# Substitutions in a minibinder against a SigE family sigma factor

The target was a SigE family RNA polymerase sigma factor from Micromonospora.

Target sequence: MADEDFVEFAQAAAGRLRDAAFLMCRDWHLAQDLTQTTLAKVYANWRRVRRADDPHAYARKILLRCMIDQQRRRSSRELAMSAPPDRGEEHPAELRMTLLDAVATLPLRERAIIVLRYWDDLSVEATAEVVGVSTAVVKSQSMRSLSRLRELLGESRSELFAEERH

Starting binder: MRRRPSARARRRAIRRLAREEFELEVARAMQALRDSGDDSDESRRRLRRYLRRKRRFIERLLEAII

In silico complex, binder last:
């Protein structure tokens, strides 16, 4: 039997969790699946989660864990296959690399940090708690990611980034 | 003598690039809605909220990058 408090929480959280998941994985169906899995795990632990200082932060931690597990499964599947799958229809030609496409190329932890900091507007401290690393790691990986994003954008839309030297 | 862009010129460049990036993301969102075949009020509301937050996200990232 569902708790009324949980239903209210899930309704408030589901959209934000799905949006964050999509930014991290770029797959609407996977983002929906990860969100549902996350909310199921929150429900299974609802009495603990509802008493937490920040139930939404708890849900974000679970989402990130689910994403890590999903990425590990994909890596294992790719290793077991003799030939990589061909997507064939990656994107329309006029919709090439965007800023958000560049974000999707980052390693998962770096993607998560960028999304938590700049999409969810979390502080460095709150981001560190969700990801399970130090604030120093959040800061250093943020700087690394932003530098890489600048480089990728310069390759595809270099006009305004053209402080290119030599 | 050549100079780096002023803070004012930099802000203008960021706003222009953010608008261009946002328009690309709108095109992607419109395509995804079409591909899903979902045109419910709930889907439109979620898409509108998502696009609003994406605009801010793009601008904040560009400010940090540039």

All structures and outcomes described here were computed, and none was confirmed by experiment.

1. With binder Phe57 changed to Trp, the design was predicted to underperform its parent, the starting binder. On helix 2, Phe had nestled among target Leu23, Leu100, Ile114, Tyr118 and Trp119. Trp kept the aromatic partners, reached target Asp121 and hydrogen-bonded to the Trp119 backbone, but lost the aliphatic contacts. The larger ring probably fitted this hydrophobic pocket poorly, and Phe stayed.

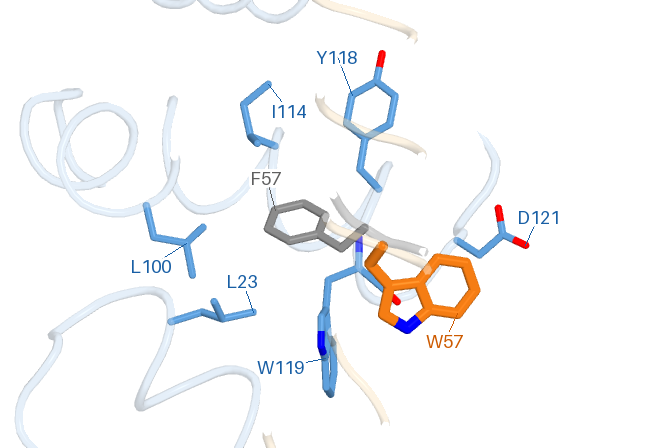
Phe57 to Trp, with the old side chain gray, the new one orange, and target Leu23, Leu100, Ile114, Tyr118, Trp119 and Asp121 blue. In every panel, a dashed line is a polar contact in that particular model; the description keeps to bonds found in a majority of the models.

2. Predicted binding improved with Ala13 to Leu in helix 1. Ala had only grazed target Leu160, whereas the longer Leu rested against it, a hydrophobic pairing that may explain the gain. This design became the parent.

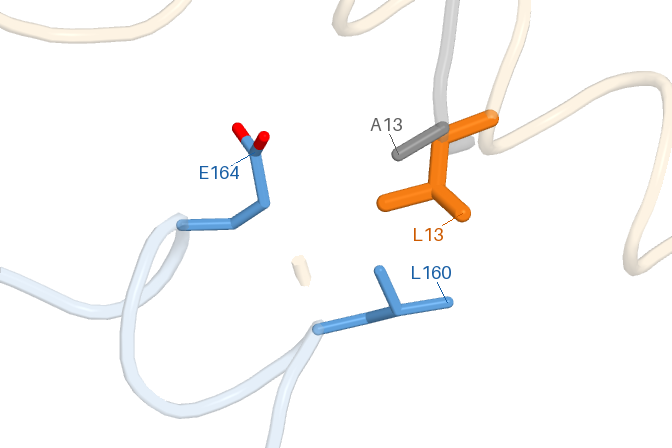
Ala13 to Leu, beside target Leu160 and Glu164.

3. Leu24 to Arg and Arg53 to Asp together left the expected affinity about the same. Arg24 kept the contact with target Thr98 but approached the like charges of target Arg96 and Arg157. Asp53 still touched target Trp119, without the former salt bridge to target Asp19, suggesting that this bridge was dispensable. Neither substitution was kept.

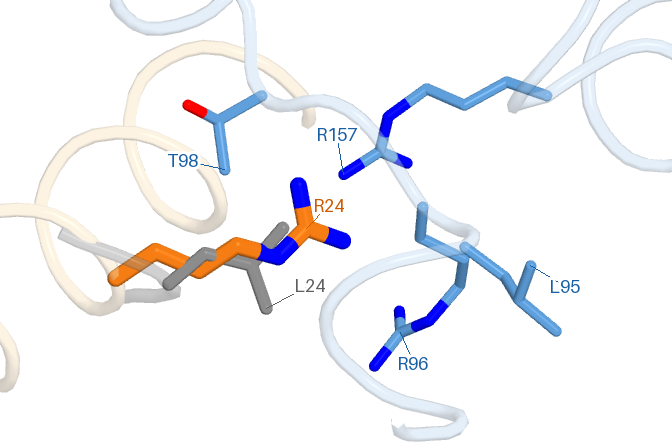
Leu24 to Arg, near target Arg96, Thr98 and Arg157.

4. The design combining Arg53 to Ile with Ile66 to Val was predicted to outperform the parent by a wide margin, and replaced it. Ile53 exchanged the salt bridge for packing against target Asp19 and Leu23, while retaining Trp119. The terminal Val66 met target Leu160, where Ile had found no stable partner. A branched hydrocarbon plausibly suited the largely nonpolar surroundings of position 53, although this design alone could not separate the substitutions.

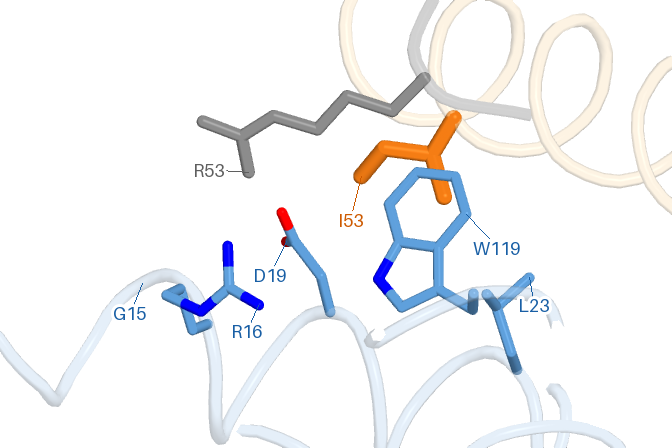
Arg53 to Ile, with target Asp19, Leu23 and Trp119.

5. Modelled binding was preserved under Arg28 to Trp. On helix 1, Arg had formed a salt bridge with target Asp101 while lying near the positive target Arg26. Trp instead lay against target Arg87, His91 and Leu95 and hydrogen-bonded to the Arg96 backbone. Gains and losses may have cancelled, and the parent stood.

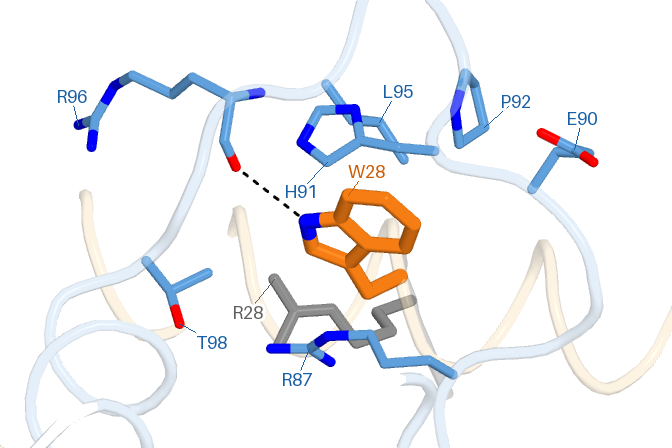
Arg28 to Trp, among target Arg87, His91, Leu95 and Arg96.

6. With Arg16 to Lys and Phe57 to Asp, the binder was expected to hold the target far less tightly, and both were discarded. In the parent, Arg16 had paired with target Glu159 and Phe57 had occupied the hydrophobic pocket. The variant could not be placed reliably, so its contacts were unknown. A carboxylate in that pocket seemed a likelier cause than the conservative change to Lys, but neither was tested alone.

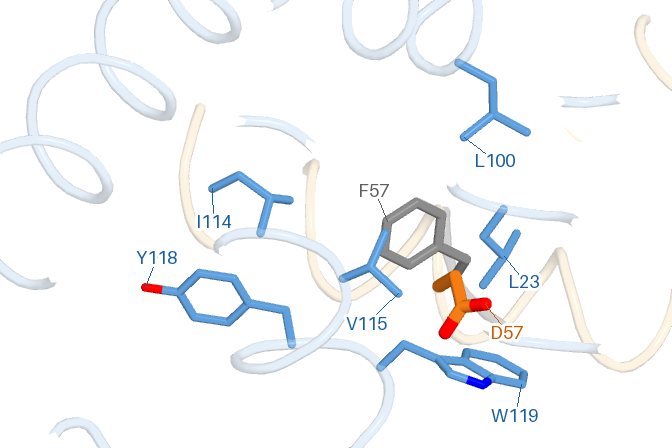
Phe57 to Asp, laid onto the parent's pose among target Leu23, Leu100, Ile114, Val115 and Trp119.

7. A design carrying Pro5 to Leu and Leu24 to Arg was predicted to perform like the parent, and was not adopted. Neither residue at loop position 5 engaged the target steadily. Arg24 packed against target Arg96 and Thr98 as Leu had, adding a hydrogen bond to the Arg96 backbone that charge repulsion may have offset.

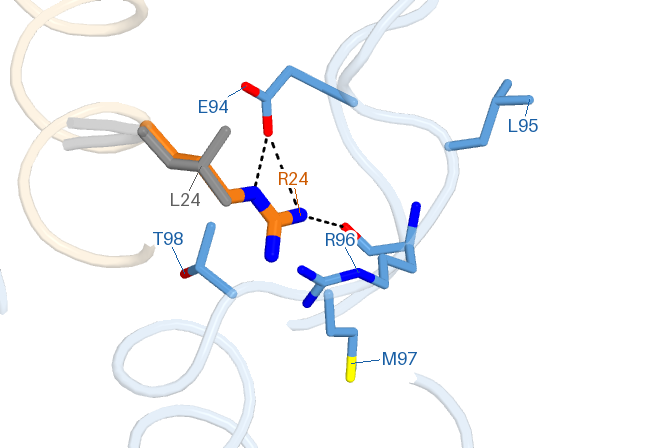
Leu24 to Arg, alongside target Arg96 and Thr98.

8. Computed binding was impaired by Glu21 to Arg in helix 1. Glu had formed a salt bridge with target Arg96, packed against target Leu99 and hydrogen-bonded to its backbone. Arg replaced all of this with a hydrogen bond to target Ser156. The site appeared to favor a negatively charged acceptor, and Glu was retained.

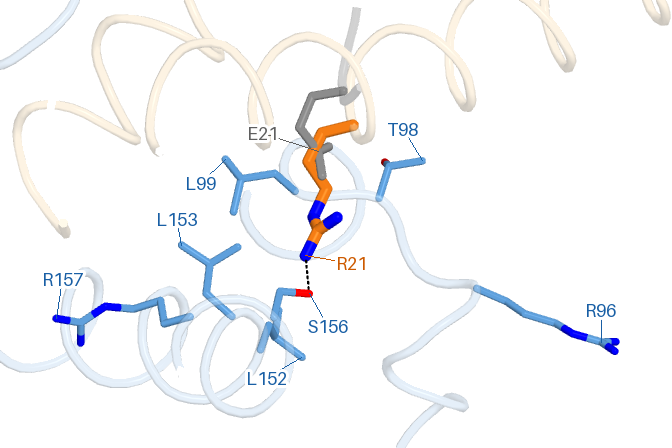
Glu21 to Arg, with target Arg96, Leu99 and Ser156.

9. Arg3 to Lys with Tyr50 to Gln was expected to tighten binding, and this design became the parent. In the binder's opening loop, Lys3 lost a marginal contact with target Glu163. On helix 2, Gln50 lay against target Phe22 and Trp28 as Tyr had, and binder Ile53 now reached both rings too. The slimmer Gln may have made room for it, though neither substitution could be credited separately.

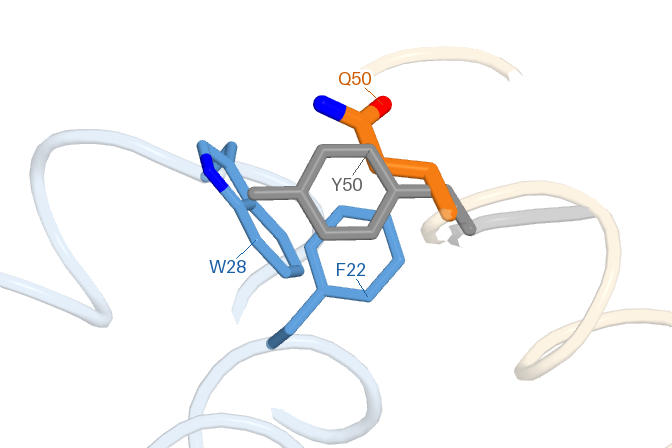
Tyr50 to Gln, against target Phe22 and Trp28.

10. With Arg46 to Glu, the binder matched the parent in the prediction. Arg had leaned on target Trp28 from helix 2, whereas Glu only brushed Trp28 and His29. Tolerance of a reversed charge suggested a peripheral position, and Arg stayed.

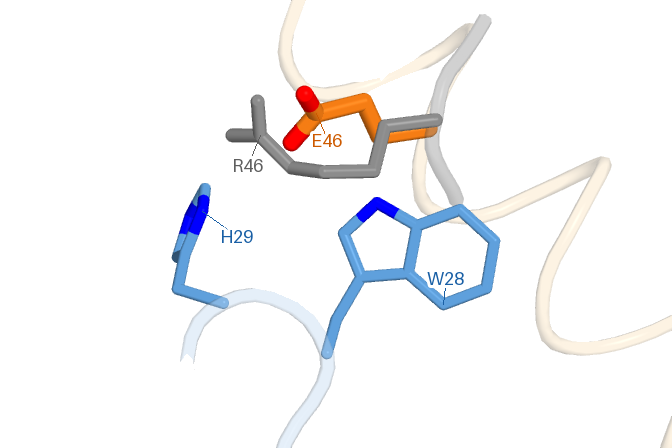
Arg46 to Glu, near target Trp28 and His29.

11. Predicted binding was unaffected by the reversion of Val66 to Ile, so Val remained. Neither terminal residue had a lasting target contact in this background. The result pointed to Ile53 as the main source of the gain in design 4.

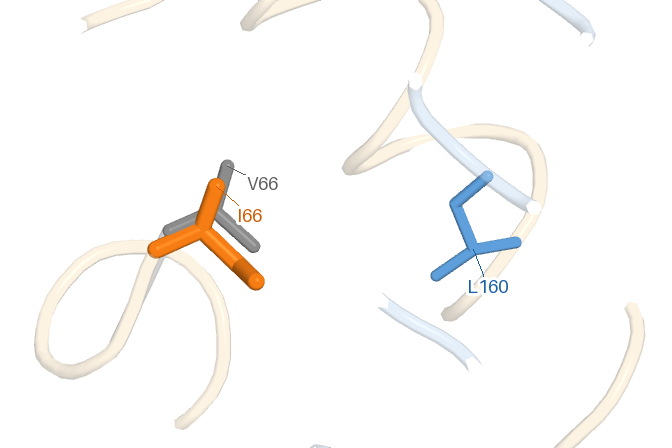
Val66 to Ile, with target Leu160.

12. Arg60 to Leu left the modelled binding about as tight as before, and was not kept. From helix 2, Arg had packed against target Tyr118, hydrogen-bonded to its backbone and formed a salt bridge with target Asp121. Leu touched target Trp119 instead. Either the new packing compensated, or those polar contacts contributed little.

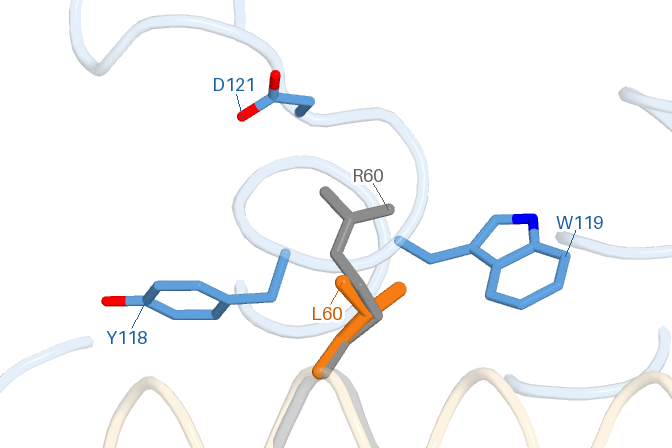
Arg60 to Leu, beside target Tyr118, Trp119 and Asp121.

13. Arg46 to Val together with Arg56 to Val gave a design predicted to perform like the parent, which stood. Val46 preserved the contact with target Trp28, and Val56 that with target Trp119. Both helix 2 positions could apparently meet these rings without a positive charge.

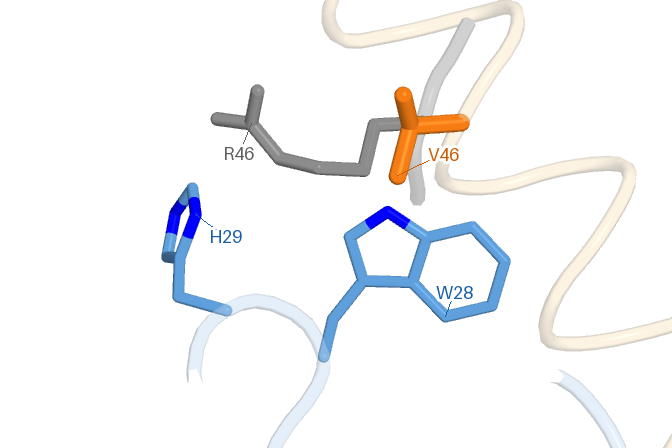
Arg46 to Val, near target Trp28 and His29.

14. Computed binding held steady under Arg16 to Ala, which was not carried forward. In this parent, Arg sat on helix 1 near the like charge of target Arg157, while Ala had no consistent partner. Any repulsion relieved was presumably small.

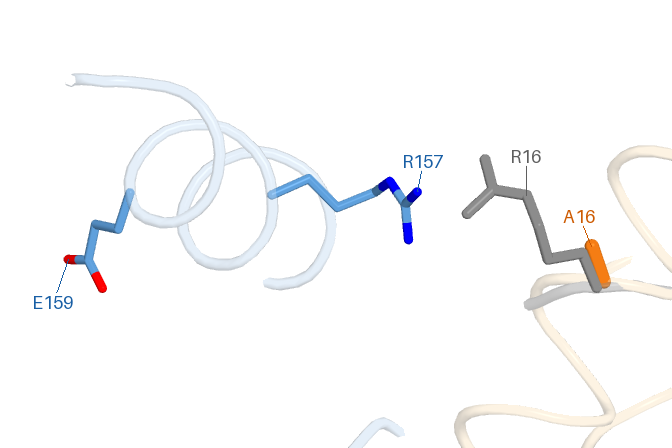
Arg16 to Ala, with target Arg157 and Glu159.

15. Arg4 to Tyr was expected to leave affinity much as it was. Neither side chain in this loop settled on the target. Binder Glu21 gained a salt bridge to target Arg157 without evident benefit, and the parent was retained.

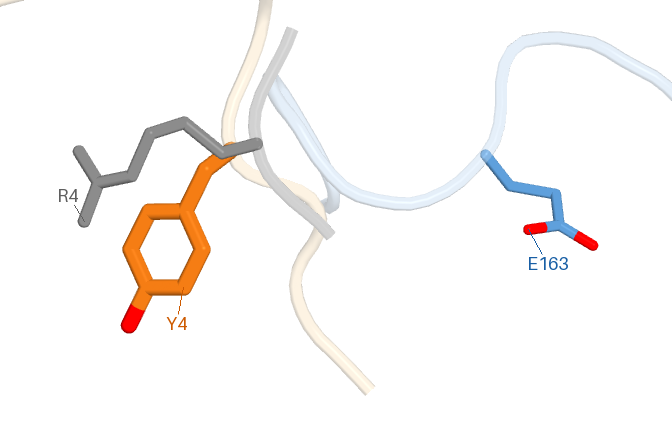
Arg4 to Tyr, with target Glu163.

16. The design with Glu20 to Gln and Ala64 to Leu was predicted to equal the parent, and was set aside. Gln20 gave up a salt bridge to target Arg157 and only skimmed target Arg96 and Leu160. Near the end of helix 2, Leu64 kept Ala's partners, target Tyr118 and Leu146, and its backbone hydrogen-bonded to target Arg150. The substitutions may have been individually neutral or mutually offsetting.

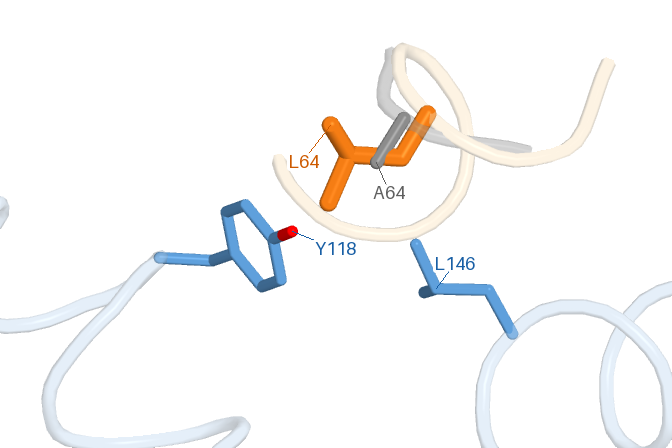
Ala64 to Leu, against target Tyr118 and Leu146.

17. Predicted binding was preserved with Asp35 to Asn in helix 1. Neither residue made a persistent target contact, which probably explained why removing the charge mattered little. Asp stayed.

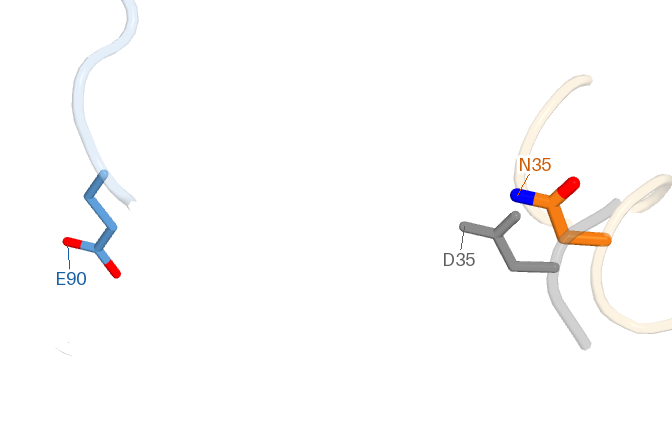
Asp35 to Asn, with target Glu90.

Design 9 was the best overall, with a confidently modelled interface and far better predicted binding than the start. It carried Arg3 to Lys, Ala13 to Leu, Tyr50 to Gln, Arg53 to Ile and Ile66 to Val.

Final binder: MRKRPSARARRRLIRRLAREEFELEVARAMQALRDSGDDSDESRRRLRRQLRIKRRFIERLLEAIV

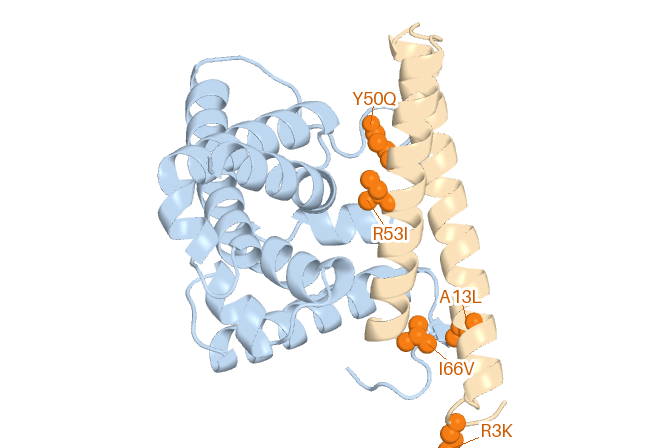
The final complex, with the target pale blue, the binder pale orange and the substituted side chains as orange spheres.

For this target, the predictions favored a hydrophobic face on binder helix 2. At its center were Phe57, among target Leu23, Leu100, Val103, Ile114, Val115 and Trp119, and Ile53, against target Asp19, Phe22, Leu23, Trp28 and Trp119. Binder Ile58, Leu61, Leu62 and Ile65 extended this face but were never varied, and Gln50 was favored only as tested alongside Lys3. On helix 1, the predictions preferred an acidic Glu21 facing target Arg96 and the Leu99 backbone, and Leu over Ala at position 13, although its contact did not persist in the final model. They disfavored Trp and probably Asp at binder position 57, and Arg at position 21. Salt bridges from binder positions 28 and 60 were replaceable, and changes at positions 4, 35, 46 and 66 alone offered no predicted advantage.